Student: How does a binder cover a site where leucine, isoleucine and aromatic side chains lie among charged ones? The target is the methylated-DNA--protein-cysteine methyltransferase of Boudabousia liubingyangii.

Target: MFTRHTVISTRIGELTVVANSEAITGVYFPGHEPVGQIGALVGPTSPLFMDFSEQVSDFLAGRREDFTIPFELPKSSEFNEAVWQRLTKIPYGKTTTYGNLAAELGGRNQARAVGRAVGANPLALIIPCHRVLGSDGKLTGYAGGIEAKAYLLQLEAANAENTDQLF

Starting minibinder: SLPKQLAKLPEKSQDTIFDALFDVKEDKLKRRPDKGKPYTKEELKEKRKEQRKKFKEFLKKNQ

The two are predicted to dock like this:
Amino acid sequence: MFTRHTVISTRIGELTVVANSEAITGVYFPGHEPVGQIGALVGPTSPLFMDFSEQVSDFLAGRREDFTIPFELPKSSEFNEAVWQRLTKIPYGKTTTYGNLAAELGGRNQARAVGRAVGANPLALIIPCHRVLGSDGKLTGYAGGIEAKAYLLQLEAANAENTDQLF
Amino acid sequence: SLPKQLAKLPEKSQDTIFDALFDVKEDKLKRRPDKGKPYTKEELKEKRKEQRKKFKEFLKKNQ
Repeated sequence: MFTRHTVISTRIGELTVVANSEAITGVYFPGHEPVGQIGALVGPTSPLFMDFSEQVSDFLAGRREDFTIPFELPKSSEFNEAVWQRLTKIPYGKTTTYGNLAAELGGRNQARAVGRAVGANPLALIIPCHRVLGSDGKLTGYAGGIEAKAYLLQLEAANAENTDQLF
Repeated sequence: SLPKQLAKLPEKSQDTIFDALFDVKEDKLKRRPDKGKPYTKEELKEKRKEQRKKFKEFLKKNQ
């Protein structure tokens, strides 16, 4: 087993990044409980960590919209995995709601269960749970906190409009 | 509703978000072909102050 982790500093917080020999297996904001083992702390000098750090930097600067880094979901319930796979389909610059996501996955009455699965997302940024809003556009429920969520959404909205305006 | 949600954040948080967005825009502008004189540090400071004021007015409009 070659699982290990590093920490990268970003303008929206420090991220704990977990990888095996082949792929990124976790991206966590401070205080978020990892899904599974994270291994020893190492420096960010491996090609996989260096490539991911660069992609994150580009993403947060609006130079990149999608990640091409190899990633693997840790084992979890079938429901969690279904939710996370659906999240990957939310396009850059677009959002959905917990209710709409629940409707796609079996009924709006599952919105609370969907919310818990979204909050358990093991791959922040790669799996774009920041694009899921509460009813009425509320920003609550993001592991990185409301400031990070607001930044990501404003960045994506500005870039998707392809405009010179900040806002 | 994103502007409305941004307006609900503490002023310190609004400033942090603004500064990050301004830095991203300035980085994009620096990567375009240079067709004229670059802005001085003083001109950039003034531009940031101007845009921050407009950002705060924009958020107040959406409260």

Tutor: It must bury greasy surface without stranding polar groups. All structures and outcomes here are computed, with no experiment behind them. Changed residues are the binder's and their partners the target's; each variant is compared with the running best.

Student: Ser1 grazes Asp136 and Gly137; Leu6 rests against Ala150 and Gln154. Do S1M and L6K enhance predicted binding?

Tutor: No, they diminish it. Neither new residue holds a contact, and the binder shifts. Lysine probably suits the nonpolar Ala150 poorly.

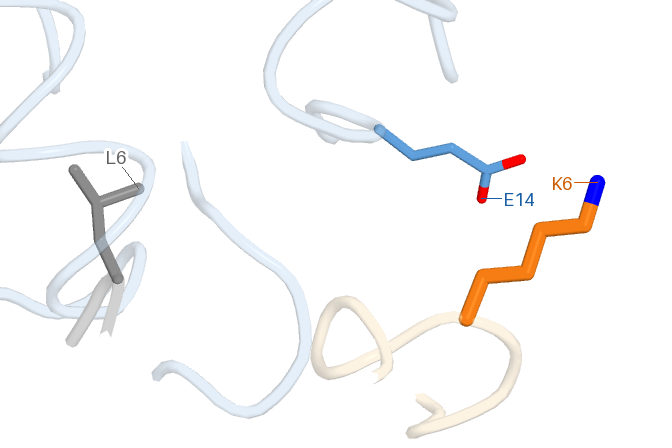
L6K near target Glu14, with the old binder overlaid on the new pose (old side chain gray, new orange, target blue). Dashes in these pictures mark polar contacts in a single prediction; the description keeps to bonds found in a majority of the models.

Student: Val24 touches Ala61; Lys25 lies against Asp164 and Leu166, hydrogen-bonding to the former's backbone. Briefly: V24A with K25Y, and binding?

Tutor: A predicted improvement, making this the running best. Ala24 keeps Ala61 and Tyr25 keeps Leu166. A smaller residue may seat the second helix better, or the ring may cover leucine better.

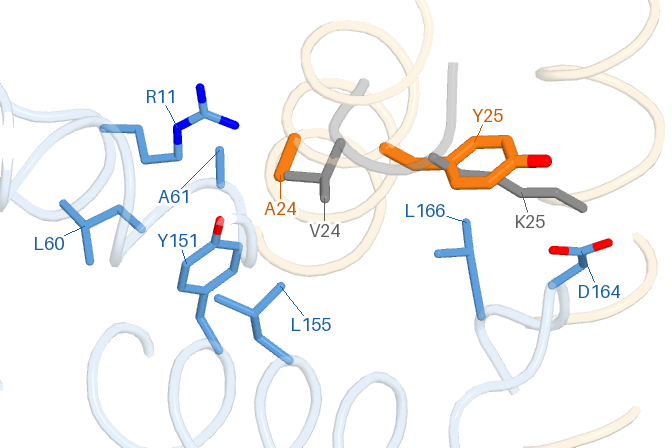
V24A and K25Y with target Ala61, Tyr151 and Leu166.

Student: Gln5 lies along Gly137, Lys138 and Leu139, and Ala24 meets Ala61. Which way do Q5K and A24R shift predicted affinity?

Tutor: Sharply downward, with no reliable pose. Both add positive charge near positive target residues, Lys138 and Arg11, so repulsion is plausible.

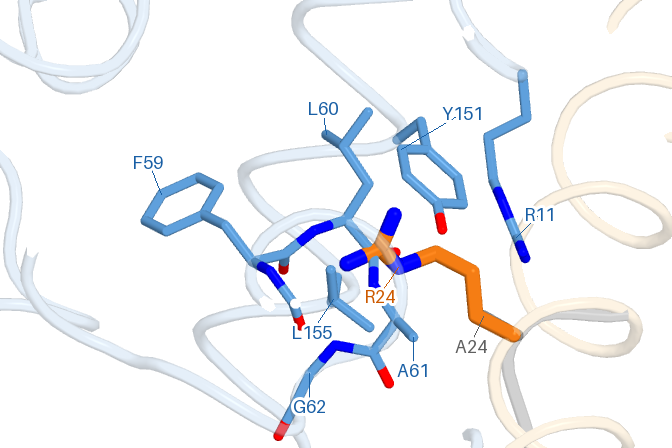
A24R overlaid on the earlier pose, near target Arg11, Ala61 and Tyr151.

Student: Pro3 has no lasting partner, and Leu6 touches Ala150. Do P3M and L6I enhance modelled binding?

Tutor: Yes, and both carry forward. Ile6 retains Ala150, while Met3 reaches Gln154 and Phe167. That extra burial may explain the gain, though neither change is isolated.

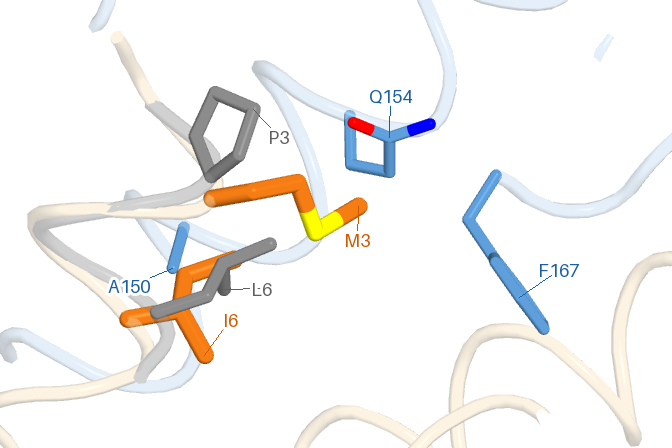
P3M and L6I with target Ala150, Gln154 and Phe167.

Student: Phe18 skims Leu166, and Ala24 sits against Ala61. What about F18L with A24S?

Tutor: Predicted binding suffers badly. Leu18 meets Phe167, and Ser24 hydrogen-bonds to Arg11, Tyr151 and the Leu60 backbone, but binder Met3 loses Gln154. The new bonds may not repay stripping water from a hydroxyl.

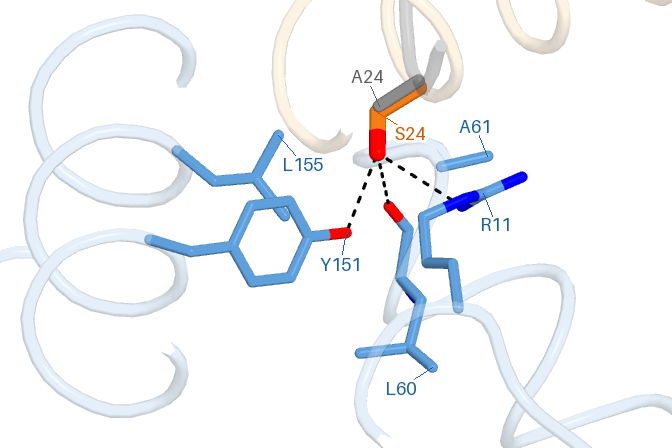
A24S among target Arg11, Leu60 and Tyr151.

Student: Ala24 still meets Ala61, and Arg31 presses against the like-charged Arg63. Which direction for A24E with R31Y?

Tutor: Affinity likely drops steeply, and no dependable pose emerges. Burying a carboxylate beside Ala61 could outweigh any relief from repulsion.

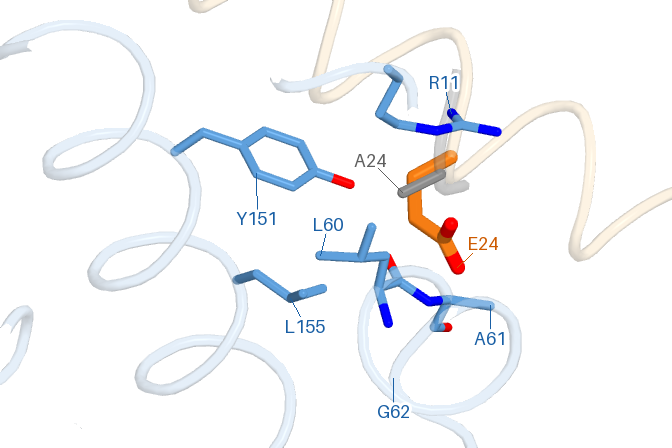
A24E near target Arg11, Ala61 and Tyr151.

Student: Ile17 contacts Glu147 and Ala150; Tyr25 contacts Leu166. Is predicted binding enhanced by I17M with Y25F?

Tutor: No, greatly diminished. Phe25 spreads over Asp164, Gln165 and Leu166, but Met17 keeps only Ala150, and binder Thr16 also leaves Glu147. Isoleucine's branched shape may help seat this helix.

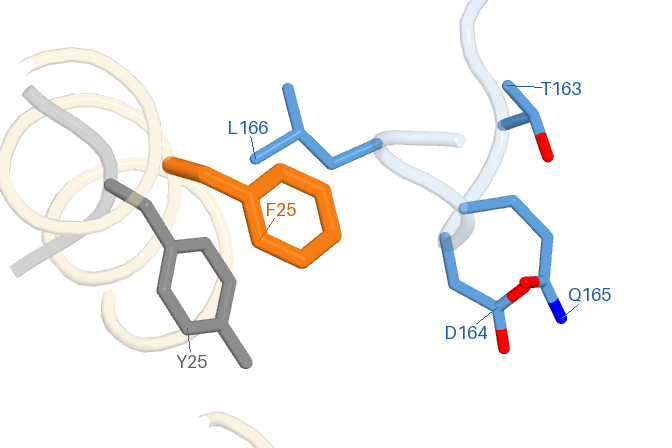
Y25F beside target Asp164, Gln165 and Leu166.

Student: Thr16 touches Glu147, and Ala20 touches Tyr151. Briefly: T16I with A20L?

Tutor: They improve predicted binding and join the running best. Ile16 stays on Glu147, while Leu20 spans Arg11, Ile12 and Tyr151, plausibly filling nonpolar space that alanine leaves empty.

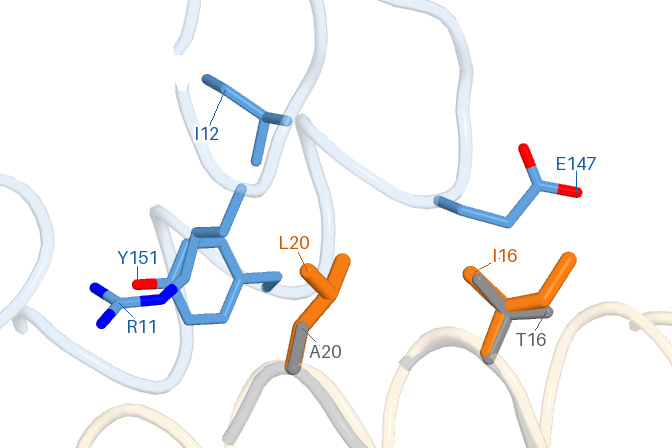
T16I and A20L with target Arg11, Ile12, Glu147 and Tyr151.

Student: Ala24 now rests on Tyr151, and Tyr25 on Leu166. Where do A24V and Y25K, the original residues, send affinity?

Tutor: In neither direction; it is likely unchanged, so the running best stands. Val24 adds Ala61 and Leu155, and Lys25 keeps Leu166, but binder Asp27 loses its salt bridge to Arg11. The earlier advantage seems to depend on context.

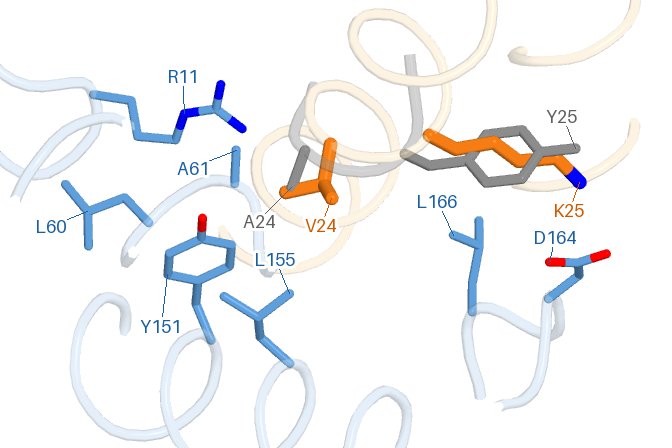
A24V and Y25K with target Ala61, Tyr151, Leu155 and Leu166.

Student: Leu20 covers Arg11, Ile12 and Tyr151; Phe55 lies against Phe167. Do L20I and F55Q enhance computed binding?

Tutor: No, it falls a long way. Both keep their partners, although binder Lys54 loses Phe167 and Met3 loses Gln154. An amide probably covers Phe167 poorly, but isoleucine's branching could also cost something.

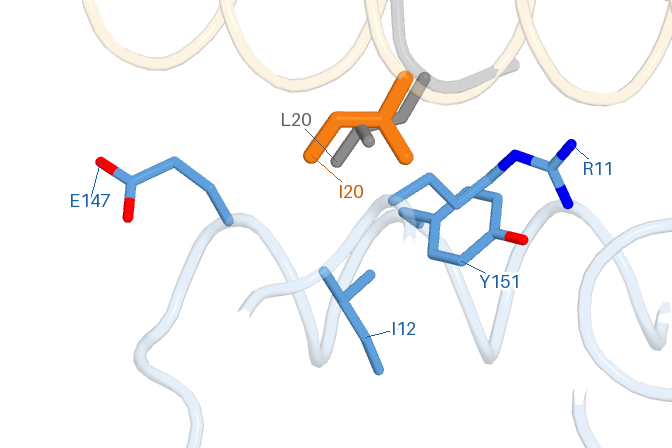
L20I against target Arg11, Ile12 and Tyr151.

Student: Ser13 hydrogen-bonds to Glu147, and Phe18 brushes Leu166. S13G with F18Y, and binding?

Tutor: No real effect is predicted. Gly13 gives up the bond, and Tyr18 stays peripheral. That bond may be dispensable, or offset by a new salt bridge from binder Lys28 to Asp164.

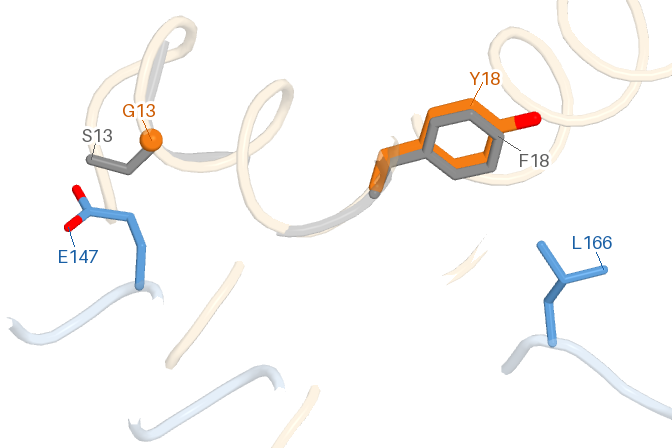
S13G and F18Y with target Glu147 and Leu166.

Student: Leu2 nestles against Leu139, Leu153 and Gln154, and Phe55 against Phe167. Predict the direction for L2A with F55L.

Tutor: Downward; affinity likely drops. Ala2 makes only a backbone hydrogen bond to Gln154, while Leu55 still reaches Phe167. Both shrink, so lost hydrophobic burial is a reasonable explanation.

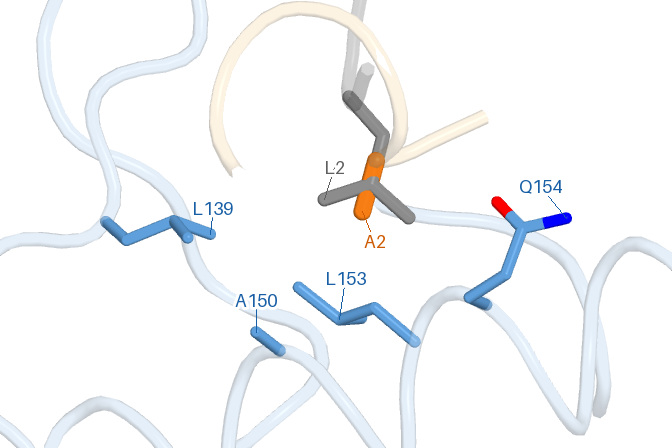
L2A near target Leu139, Leu153 and Gln154.

Student: Ile16 leans on Glu147, and Ala24 on Tyr151. Do I16D and A24M enhance predicted binding?

Tutor: No, they diminish it. Met24 adds Ala61 and Leu155, but Asp16 puts a negative charge beside Glu147. Repulsion seems likely, though methionine may also crowd its site.

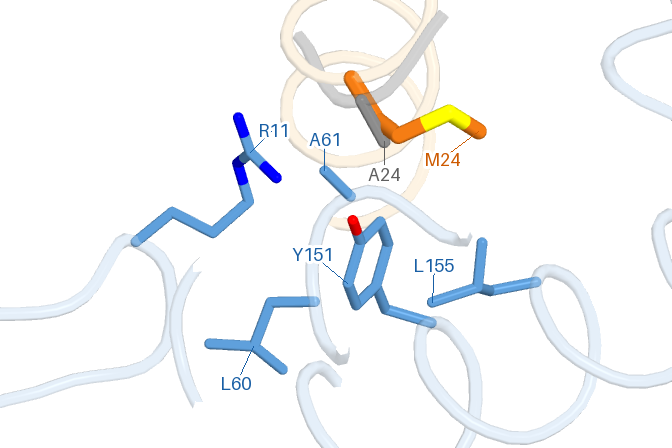
A24M among target Ala61, Tyr151 and Leu155.

Student: Phe22 just reaches Leu166, which Tyr25 contacts fully. Briefly: F22Y with Y25R?

Tutor: Essentially no predicted effect. Both new residues lie against Leu166. Arginine's aliphatic stem may stand in for the ring, as lysine's apparently can.

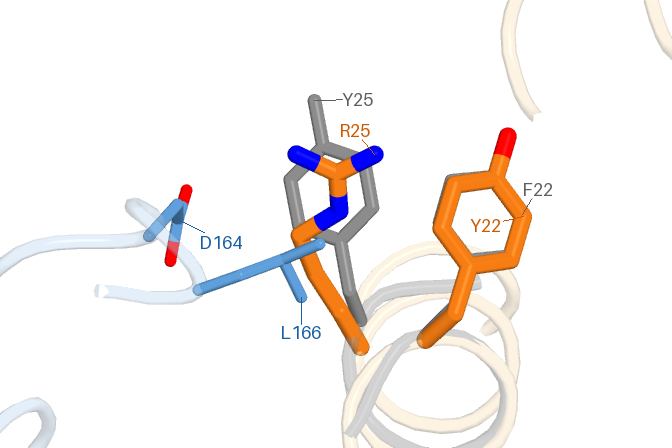
F22Y and Y25R near target Asp164 and Leu166.

Student: Asp27 touches Ala61 and forms salt bridges with Arg11 and Arg63; Arg31 also lies against Arg63. Which way does affinity go with D27E and R31K?

Tutor: Likely neither way. Glu27 keeps all those contacts, and Lys31 stops touching Arg63 but remains near it. Conserving both charges probably preserves the balance.

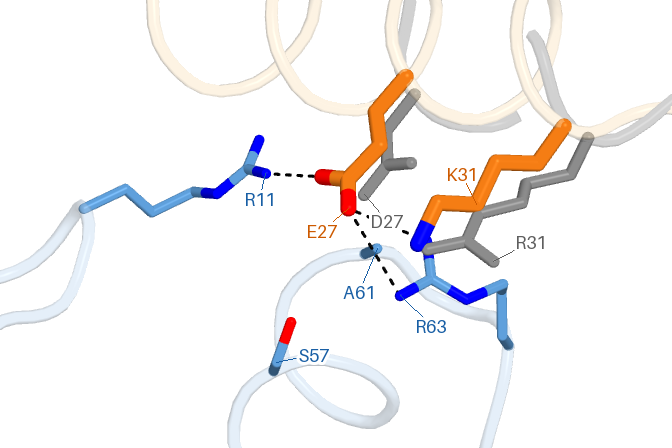
D27E and R31K with target Arg11, Ala61 and Arg63.

Student: Leu20 sits on Arg11, Ile12 and Tyr151, and Asp27 bridges both arginines. Is modelled binding enhanced by L20F with D27E?

Tutor: No, essentially unaltered. Phe20 extends to Glu147 and Ala148, but Glu27 bridges only Arg63, and binder Ala24 leaves Tyr151. Gains and losses may cancel.

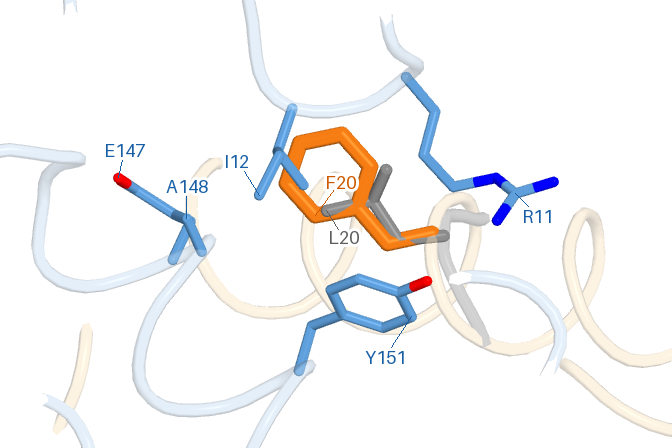
L20F among target Arg11, Ile12, Glu147, Ala148 and Tyr151.

Student: Ile17 meets Glu147 and Ala150, and Lys28 hydrogen-bonds to Asn159. What about I17M with K28L?

Tutor: Predicted binding is severely impaired. Met17 trades Glu147 for Tyr151, and Leu28 only grazes Ala61 and Asn159. The Asn159 bond also vanishes in neutral variants, so suspicion falls on methionine, shared by two large losses but never tried alone.

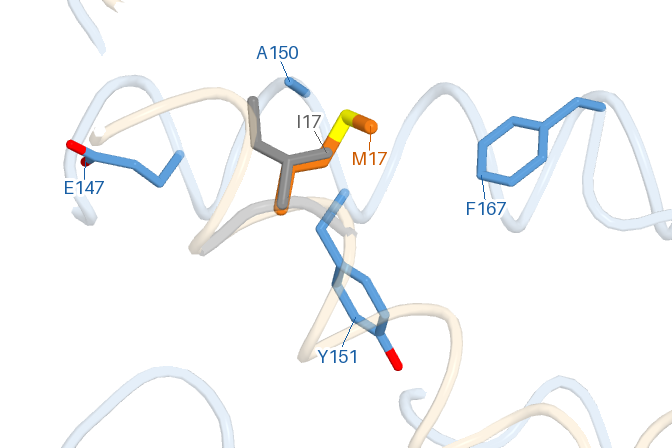
I17M with target Glu147, Ala150, Tyr151 and Phe167.

Student: Which design is best overall?

Tutor: The one carrying P3M, L6I, T16I, A20L, V24A and K25Y. Its modelled interface is confident, and its predicted binding far better than the start's.

Final design: SLMKQIAKLPEKSQDIIFDLLFDAYEDKLKRRPDKGKPYTKEELKEKRKEQRKKFKEFLKKNQ

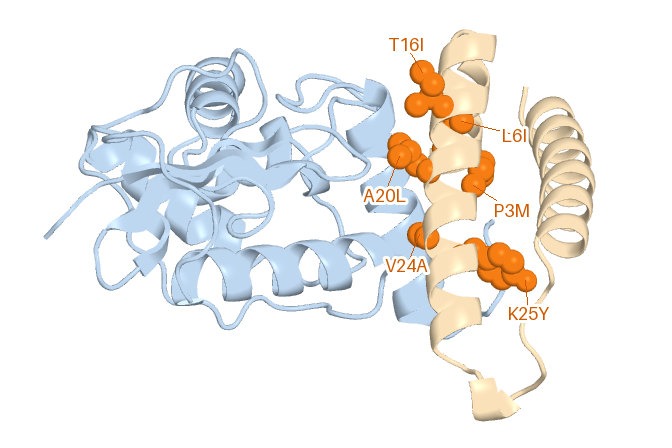
The final complex, with the target pale blue, the binder pale orange and changed side chains as orange spheres.

Student: So what does this target want?

Tutor: The predictions favor a nonpolar core, though paired changes leave individual credit uncertain. On the binder's first helix, that means Leu2 against target Leu139 and Leu153, Met3 reaching Gln154 and Phe167, and an aliphatic residue at 6 over Ala150. On the second, they favor isoleucines at 16 and 17 by target Glu147, leucine or phenylalanine at 20 over Ile12 and Tyr151, and alanine or valine at 24. Binder Leu21, never varied, covers Tyr151 and Leu155, while Phe55 and Phe58 on the third helix cover Phe167.

At the rim, binder position 27 suits an acid facing the target's arginines, and 25 accepts tyrosine, lysine or arginine against Leu166. The predictions discourage polar or charged residues at 24, lysine at 6, an acid at 16, methionine at 17, and smaller side chains at 2 and 55.